# Shaping a nanobody against an archaeal ACT domain-containing protein

The target, an ACT domain-containing protein from Archaea: MVTVSHLAEKIVERKPFLEEALAKGIINYVALAEILRPEIEKELKKEVKTSAIMMSLRRLSEKLEKNFIKQAQIRFKETDITIKSNLFEITVLKSSVIISNIKRLYDLIDFSRGDFLTITHGIYEITIISNKKHKNKIERILEEEKIVKIIDNLSSLTIKIPIEAVEQIGLFYIVTKALNWENINIIEIVSTLTEMTFILKEDDISQAFNILKKLIEEQESVKK

The starting nanobody: EVQLVESGGGLVQAGGSLRLSCAASGFVSSDNAMYWYRQAPGKEREWVAAILGNGRTLYADSVKGRFTISRDNSKNTVYLQMNSLKPEDTAVYYCNVVVSGRFMPAEEYWGQGTQVTVSS

Computed backbone of the complex, before any changes:
């Protein structure tokens, strides 16, 4: 049987901002109940009093307050944070010969020495991120391509995630929210199966590291 | 909205000089690469010079040593100083930029062009 409480919970689950606000106890239950009322009445096909919705939200708030950090904690347990400095980005339009030029980039890169290279093939453009020490050679390899933009003074911040956590909903959301809350602009996002990498301005990397370290520590303390 | 307006073209004798300007407005930043192209009558448009977001300049072989591209970021304007002009430099000169944003497809913009005519 579908109930007012069930629908309120489902609607809130789809909206992470509302879920967090409820968990922190900072939302006006009456105001939120009035906003949710039309959707709940549509689904139940009957009138519903705002007070019934409000009581459901209050109970959900109490439930979320106890559980919210616990979910996020599991996603980050035992993760490493790695920083690479002195990076730059170059974006070019796709051309008929771009692939052959990209192959030449691999001759520059020494991954055993910790060199950084990401190549993102978009629909219309390709973005390449690498070490500043390779910048002049990369620019020469790409000089016949149509260059859109070059951005200097970048750093990467990589979070290694346990393989069992990769299926969790909201991992990118949690990290990007933490950074955005402190007004840190993310230049690019690149990832693999277990690595979330954020490209940031060099001036932001120290603050970003502290934000993410604090986020991880908060997850560990909740378990204890 | 991006708009590019070229100016500074004209008639000049071989060996002379001209300075072209391209004023950019809209969502063009100093990080964008900006380009000069030219198109002679009956020919395809060809690349001439580029200035990259970090200030590095690139030139077609046909103009190396004679043309200089520069940028004034405070005026959002790109210049092409053309020296030792030859009759084969006669063309309409176009300013060009490609603008892309995060989650926006790249879009190419062209100015209307400015005529350069080099008489012998």

The site combines a helix (K135, N136, E139, R140), an acidic loop running from E143 to I147 that also carries K146, and the hydrophobic strand residues L93, V148 and I150. I123, Y124 and D152 lie in nearby loops. Numbering is sequential along each chain and follows no antibody scheme.

Every structure and every effect on binding described here comes from computation, with nothing measured in the lab. Each mutant is built on the baseline, the best design so far.

## 1. Y35F, R56P, E108G

Problem: What happens with a change in each binding loop: Y35F in CDR1, R56P in CDR2 and E108G in CDR3?

Solution: Predicted binding is reduced, and the starting design stays. The changes remove a hydroxyl and two charges, but neither design docks convincingly, so contacts cannot explain the result.

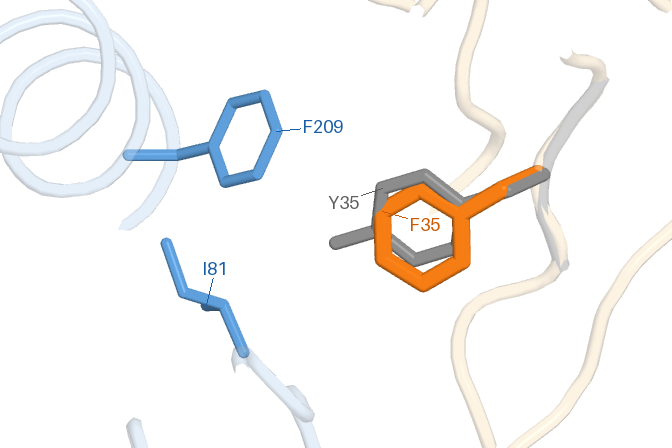
Y35F near target I81 and F209, with the old binder laid onto the new pose (old side chain gray, new orange, target blue). Here and below, any dashes link polar atoms that lie close in one sampled model; a bond that most other predictions lack is treated as absent in the text.

## 2. L52V, R56V, N96L

Problem: How does the binder fare with L52V and R56V in CDR2, plus N96L in CDR3?

Solution: The trio is predicted to diminish binding and is dropped. It shortens one hydrophobic side chain and makes two polar positions greasy, still without a reliable placement on the target.

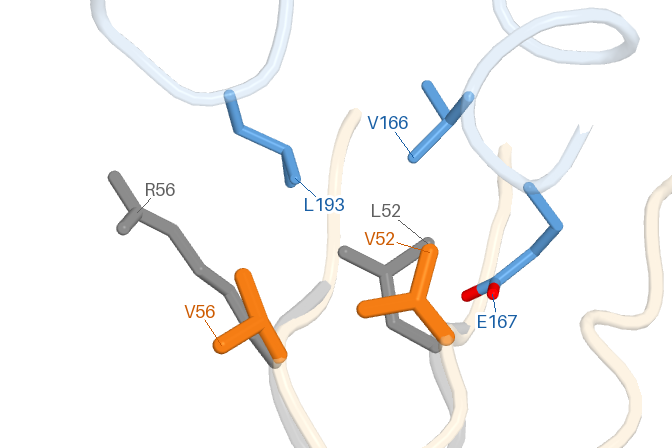
R56V and L52V near target V166, E167 and L193, with the old binder laid onto the new pose.

## 3. L58F

Problem: What does an aromatic ring in CDR2, L58F, do?

Solution: It is predicted to be damaging, so leucine stays. The binding mode is uncertain with either residue, which leaves the cause open.

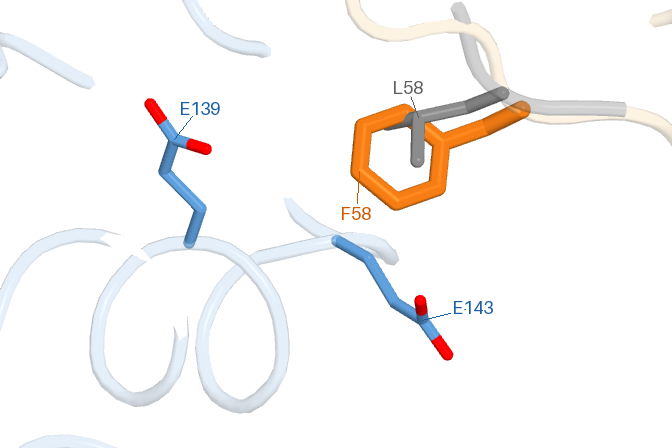
L58F with target E139 and E143.

## 4. N54Q

Problem: Does it matter if N54Q lengthens a CDR2 amide by one carbon?

Solution: N54Q is predicted to boost binding and joins the baseline. The nanobody now has a credible pose, with its L52 against target E139, I147 and I150, and its Y35 hydrogen-bonded to the backbone of target I147. Q54 itself makes no consistent contact, so no direct interaction explains the gain.

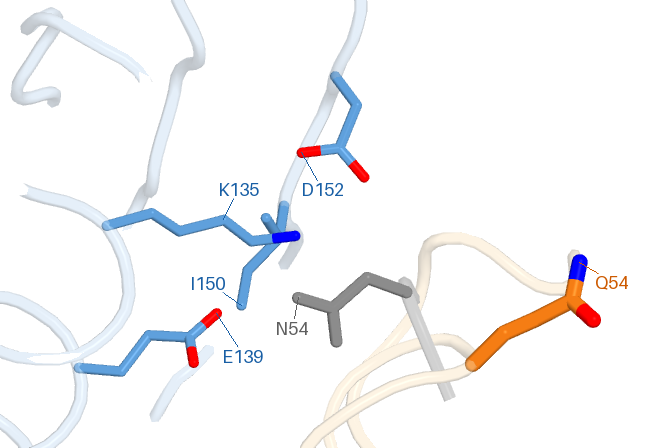
N54Q with target K135, E139, I150 and D152.

## 5. L52H

Problem: What follows when L52H puts a polar ring in CDR2?

Solution: Predicted binding is sharply reduced, and the change is discarded. Binder L52 rests on target E139, I147 and I150, whereas the mutant has no dependable pose. This arrangement may rely on leucine covering the two isoleucines.

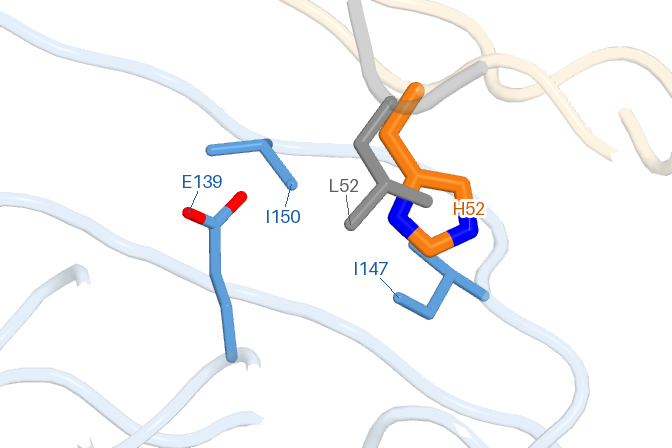
L52H with target E139, I147 and I150.

## 6. N32H, Y35W, A106T

Problem: How do three larger side chains fare: N32H and Y35W in CDR1, and A106T in CDR3?

Solution: They are predicted to be very damaging and are not kept. Docking becomes uncertain. In the baseline, binder N32 and A106 only graze the target, while Y35 lies against target K146 and bonds to the I147 backbone. Losing the tyrosine hydroxyl is a plausible cause, though it is not isolated.

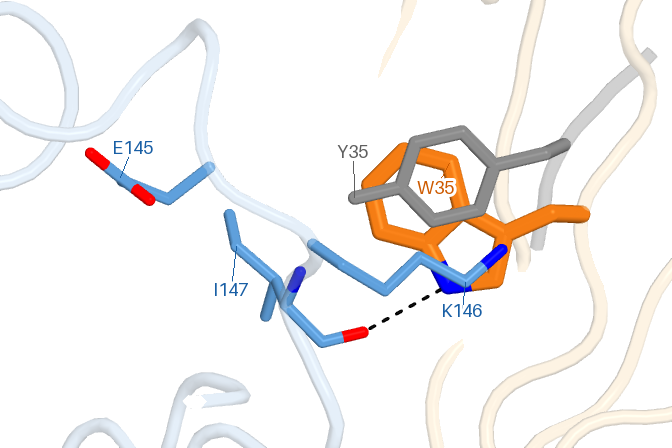
Y35W with target E145, K146 and I147.

## 7. S100P

Problem: What is the effect of stiffening CDR3 with S100P?

Solution: It is predicted to diminish binding greatly, so the baseline holds. Binder S100 only brushes target E125 and V148, yet with proline the pose becomes unreliable. Proline restricts the backbone and may impose a shape that this version of the loop accommodates poorly.

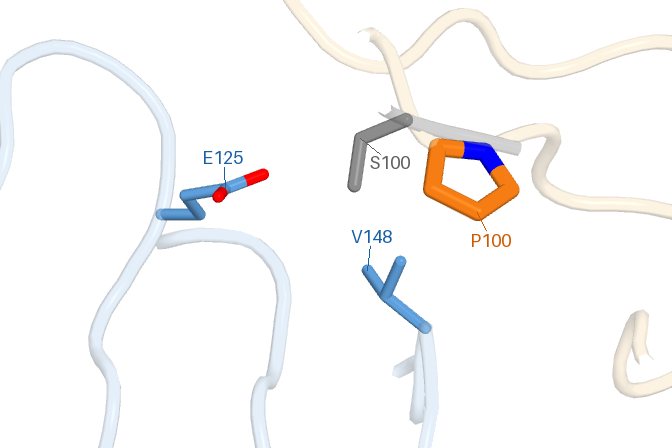
S100P with target E125 and V148.

## 8. N32Q, R56H, S100A

Problem: What about N32Q in CDR1, R56H in CDR2 and S100A in CDR3?

Solution: Predicted binding is much reduced, and the mutant is set aside. Binder N32 and S100 touch the target lightly, and R56 sits near the like charge of target R140. Removing that repulsion might seem helpful, but no convincing pose remains, and the three effects cannot be separated.

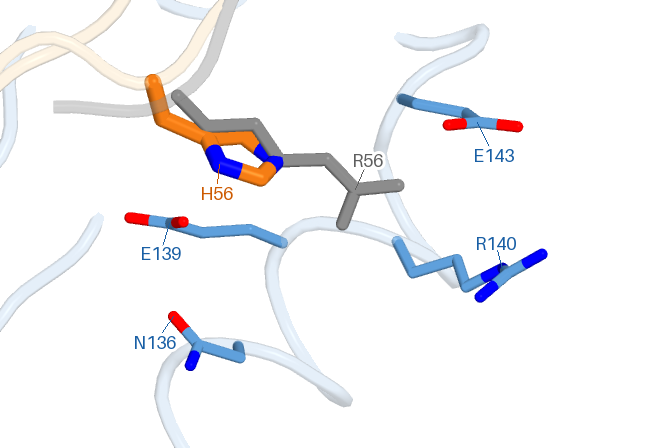
R56H laid onto the earlier design's pose, with target N136, E139, R140 and E143.

## 9. L58F, S100P, M104Y

Problem: What happens when L58F in CDR2 accompanies S100P and M104Y in CDR3?

Solution: The combination is predicted to be advantageous and becomes the baseline. The pose shifts. Where binder L58 only skimmed target E143, F58 lies across E139, R140 and E143, whose side-chain carbons can support a flat ring. Binder P100 settles on target V148, and Y104 meets target Y124, where methionine had no stable partner.

Elsewhere, binder Y35 gains a hydrogen bond to the target E145 backbone, and framework residues Y37 and W47 meet target K146 and E143, respectively. Backbone hydrogen bonds from binder D31 and A33 to target I150 and V148 are lost.

L58F and S100P were each unfavorable alone, so context appears to matter, and no single change can take the credit.

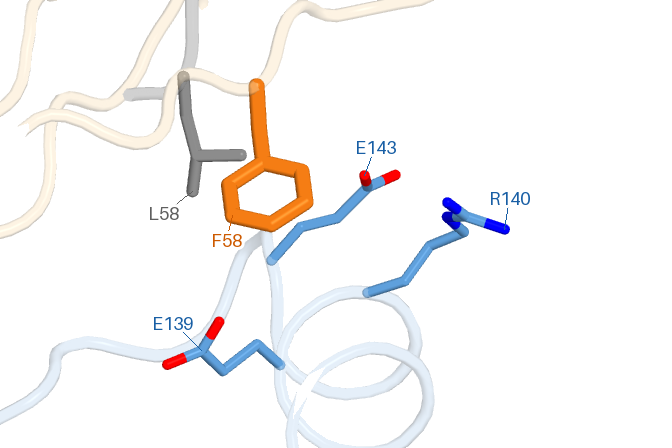
L58F with target E139, R140 and E143.

## 10. Y35I, Q54R, P105S

Problem: How does the design respond to Y35I in CDR1, Q54R in CDR2 and P105S in CDR3?

Solution: The set is predicted to be severely damaging and is rejected. All three binder positions have partners in the baseline: Y35 bonds to the backbone of target E145 and I147, Q54 now bonds to target D152, and P105 rests on target Y124. Isoleucine cannot make tyrosine's side-chain hydrogen bonds, but any of the changes could account for the loss of a clear pose.

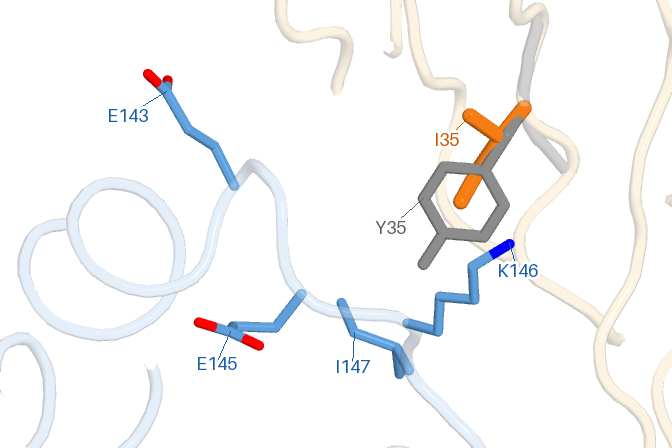
Y35I laid onto the earlier design's pose, with target E143, E145, K146 and I147.

## 11. N96W

Problem: What does N96W do at the base of CDR3?

Solution: Predicted binding is heavily reduced, so asparagine stays. Binder N96 hydrogen-bonds to target K146, and the mutant cannot be placed reliably. Tryptophan lacks the amide oxygen that accepts a bond from lysine, and probably crowds the spot too.

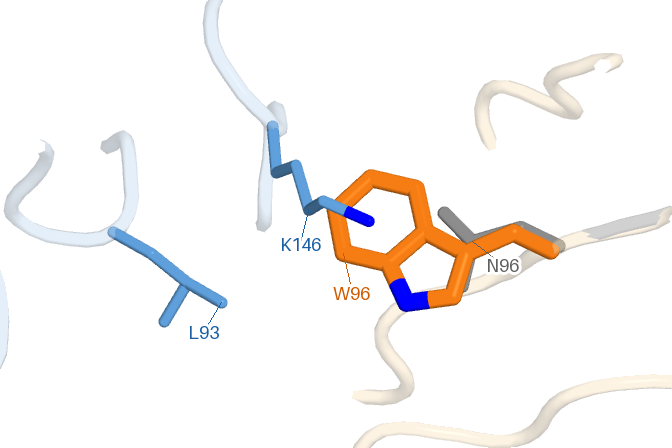
N96W laid onto the earlier design's pose, with target L93 and K146.

## 12. L52K

Problem: How does a positive charge in CDR2, L52K, play out?

Solution: It is predicted to diminish binding and is not carried forward. Binder L52 contacts target E139 and I147. Lysine keeps I147 but trades E139 for E143, bonding to the backbone of target L142 and E143. Meanwhile, binder Y37 loses its hydrogen bond to target K146. The new bonds may not repay the cost of partly burying a charge.

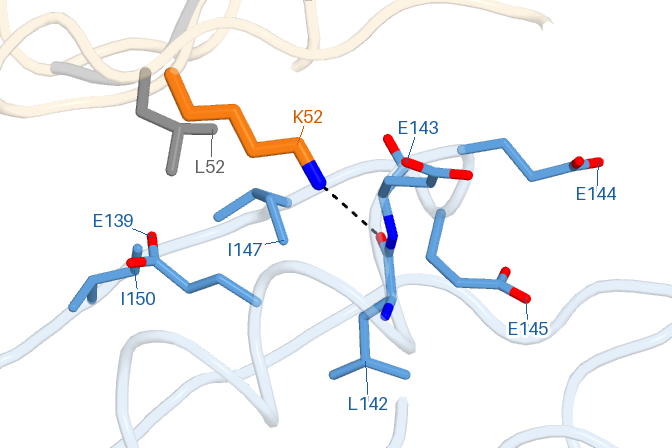
L52K with target E139, L142, E143 and I147.

## 13. L52H

Problem: What does L52H do in CDR2 of the current baseline?

Solution: This time predicted binding is improved, and H52 is adopted. Histidine preserves leucine's packing against target E139 and I147 and adds a hydrogen bond to E139. Binder Q54 gains a bond to target K135, although target K146 loses its bond to binder Y37 and its packing with binder E108.

A ring that both packs and donates a hydrogen bond suits this partly acidic, partly greasy patch. The contrast with mutant 5 suggests that the shifted pose makes this possible.

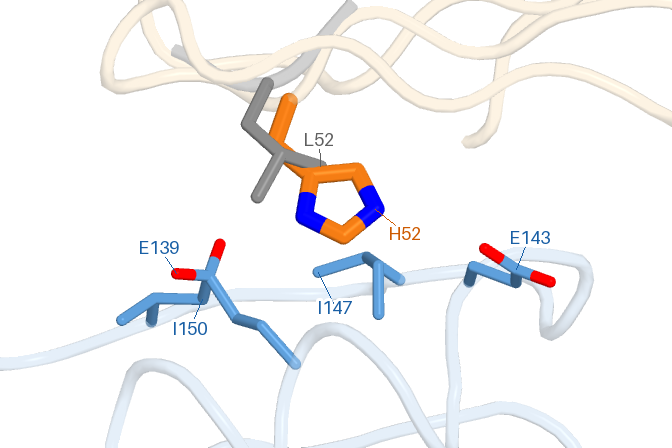
L52H with target E139, E143, I147 and I150.

## 14. A106P

Problem: What comes of another CDR3 proline, A106P?

Solution: The change is predicted to be damaging, and alanine remains. Binder A106 touches target V148. Proline reaches L93 as well, and binder E108 again leans on target K146. These added contacts do not explain the decline; a proline directly after P105 may strain the loop.

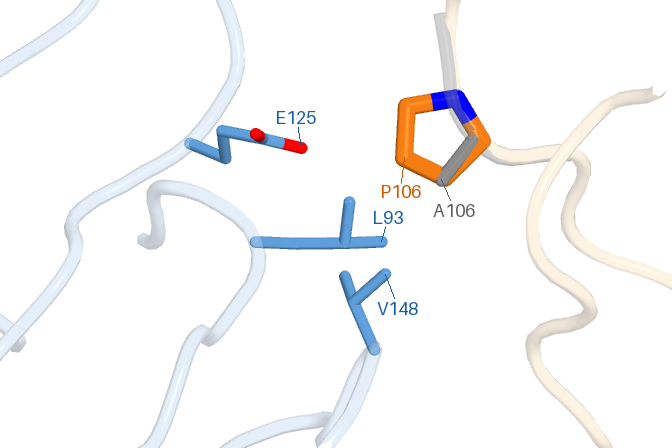
A106P with target L93, E125 and V148.

## 15. A33L

Problem: How does a larger hydrophobic residue in CDR1, A33L, fare?

Solution: Predicted binding is greatly reduced, and the baseline stands. Binder A33 touches target I147, while leucine extends to K149 and I150, and its neighbors D31 and N32 gain bonds to the target backbone. However, binder H52 loses both its bond and its packing with target E139, and Y35 loses its bond to target E145. The extra bulk seems to favor the strand at the expense of more valuable contacts.

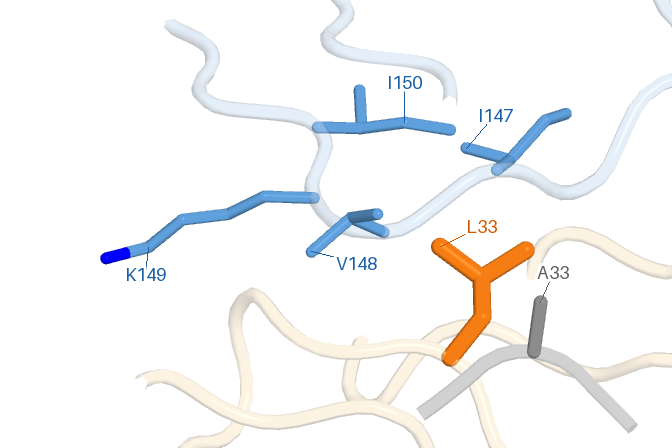
A33L with target I147, V148, K149 and I150.

## 16. H52D, Q54N, R56A

Problem: What if CDR2 takes H52D, Q54N and R56A together?

Solution: They are predicted to diminish binding steeply and are dropped. No trustworthy pose survives. In the baseline, binder H52 bonds to target E139, Q54 bridges target K135 and D152, and R56 bonds to target N136 and forms a salt bridge with E139. Aspartate likely repels E139, asparagine may fall short, and alanine cannot form the salt bridge, though their separate shares are unknown.

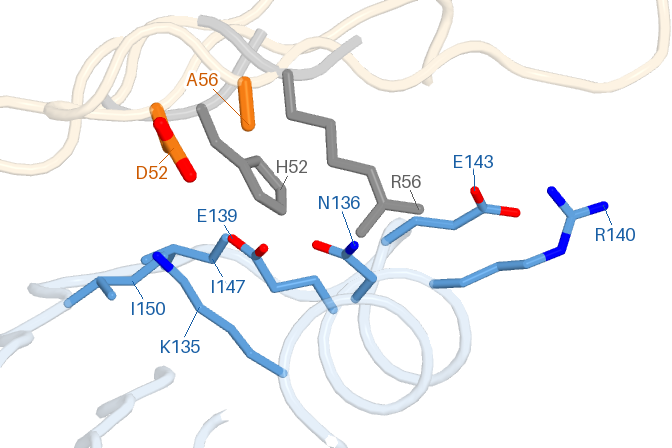
H52D and R56A with target K135, N136, E139, R140 and I147.

## 17. F58Y

Problem: What does one added hydroxyl in CDR2, F58Y, do?

Solution: It is predicted to be highly damaging, so phenylalanine stays. Both rings lie against target E139, R140 and E143, but binder R56 loses its bond to the target N136 backbone and is no longer close to R140. The hydroxyl may displace R56, though this only partly explains so large an effect.

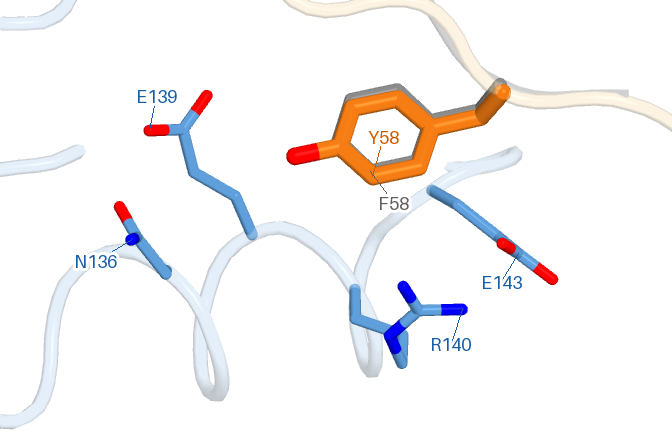
F58Y with target N136, E139, R140 and E143.

## What this target wants

The best design overall is mutant 13: EVQLVESGGGLVQAGGSLRLSCAASGFVSSDNAMYWYRQAPGKEREWVAAIHGQGRTFYADSVKGRFTISRDNSKNTVYLQMNSLKPEDTAVYYCNVVVPGRFYPAEEYWGQGTQVTVSS

It carries L52H, N54Q, L58F, S100P and M104Y. Predicted binding is greatly improved over the start, with moderate confidence in the modelled interface.

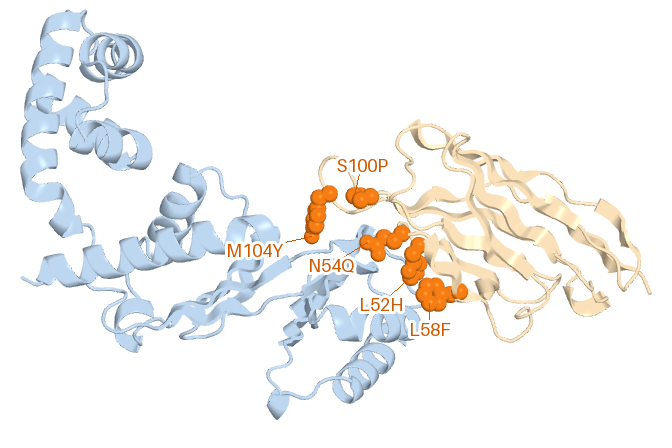
The whole final complex, with the target pale blue, the binder pale orange and side chains that differ from the start as orange spheres.

Around the target helix, the predictions favor a CDR2 that combines hydrogen bonding with packing. That means histidine at 52 and arginine at 56 for target E139, glutamine at 54 for K135 and D152, and an aromatic ring without a hydroxyl at 58.

Along the target loop, they favor a small residue at binder 33, a tyrosine at 35 to bond to the backbone, and partners for target K146: an amide at 96, an acid at 108 and the ring of Y37. Binder W47 covers target E143 and E144. In CDR3, compact nonpolar V98, P100 and A106 surround target V148, while Y104 and P105 meet target Y124.

The predictions disfavor bulk at 33 or 96, lysine at 52, tyrosine at 58 and proline at 106, along with every tested combination that replaces Y35 or R56. They favor preserving this network over simply adding contacts, and they reward revisiting a change once its surroundings have moved.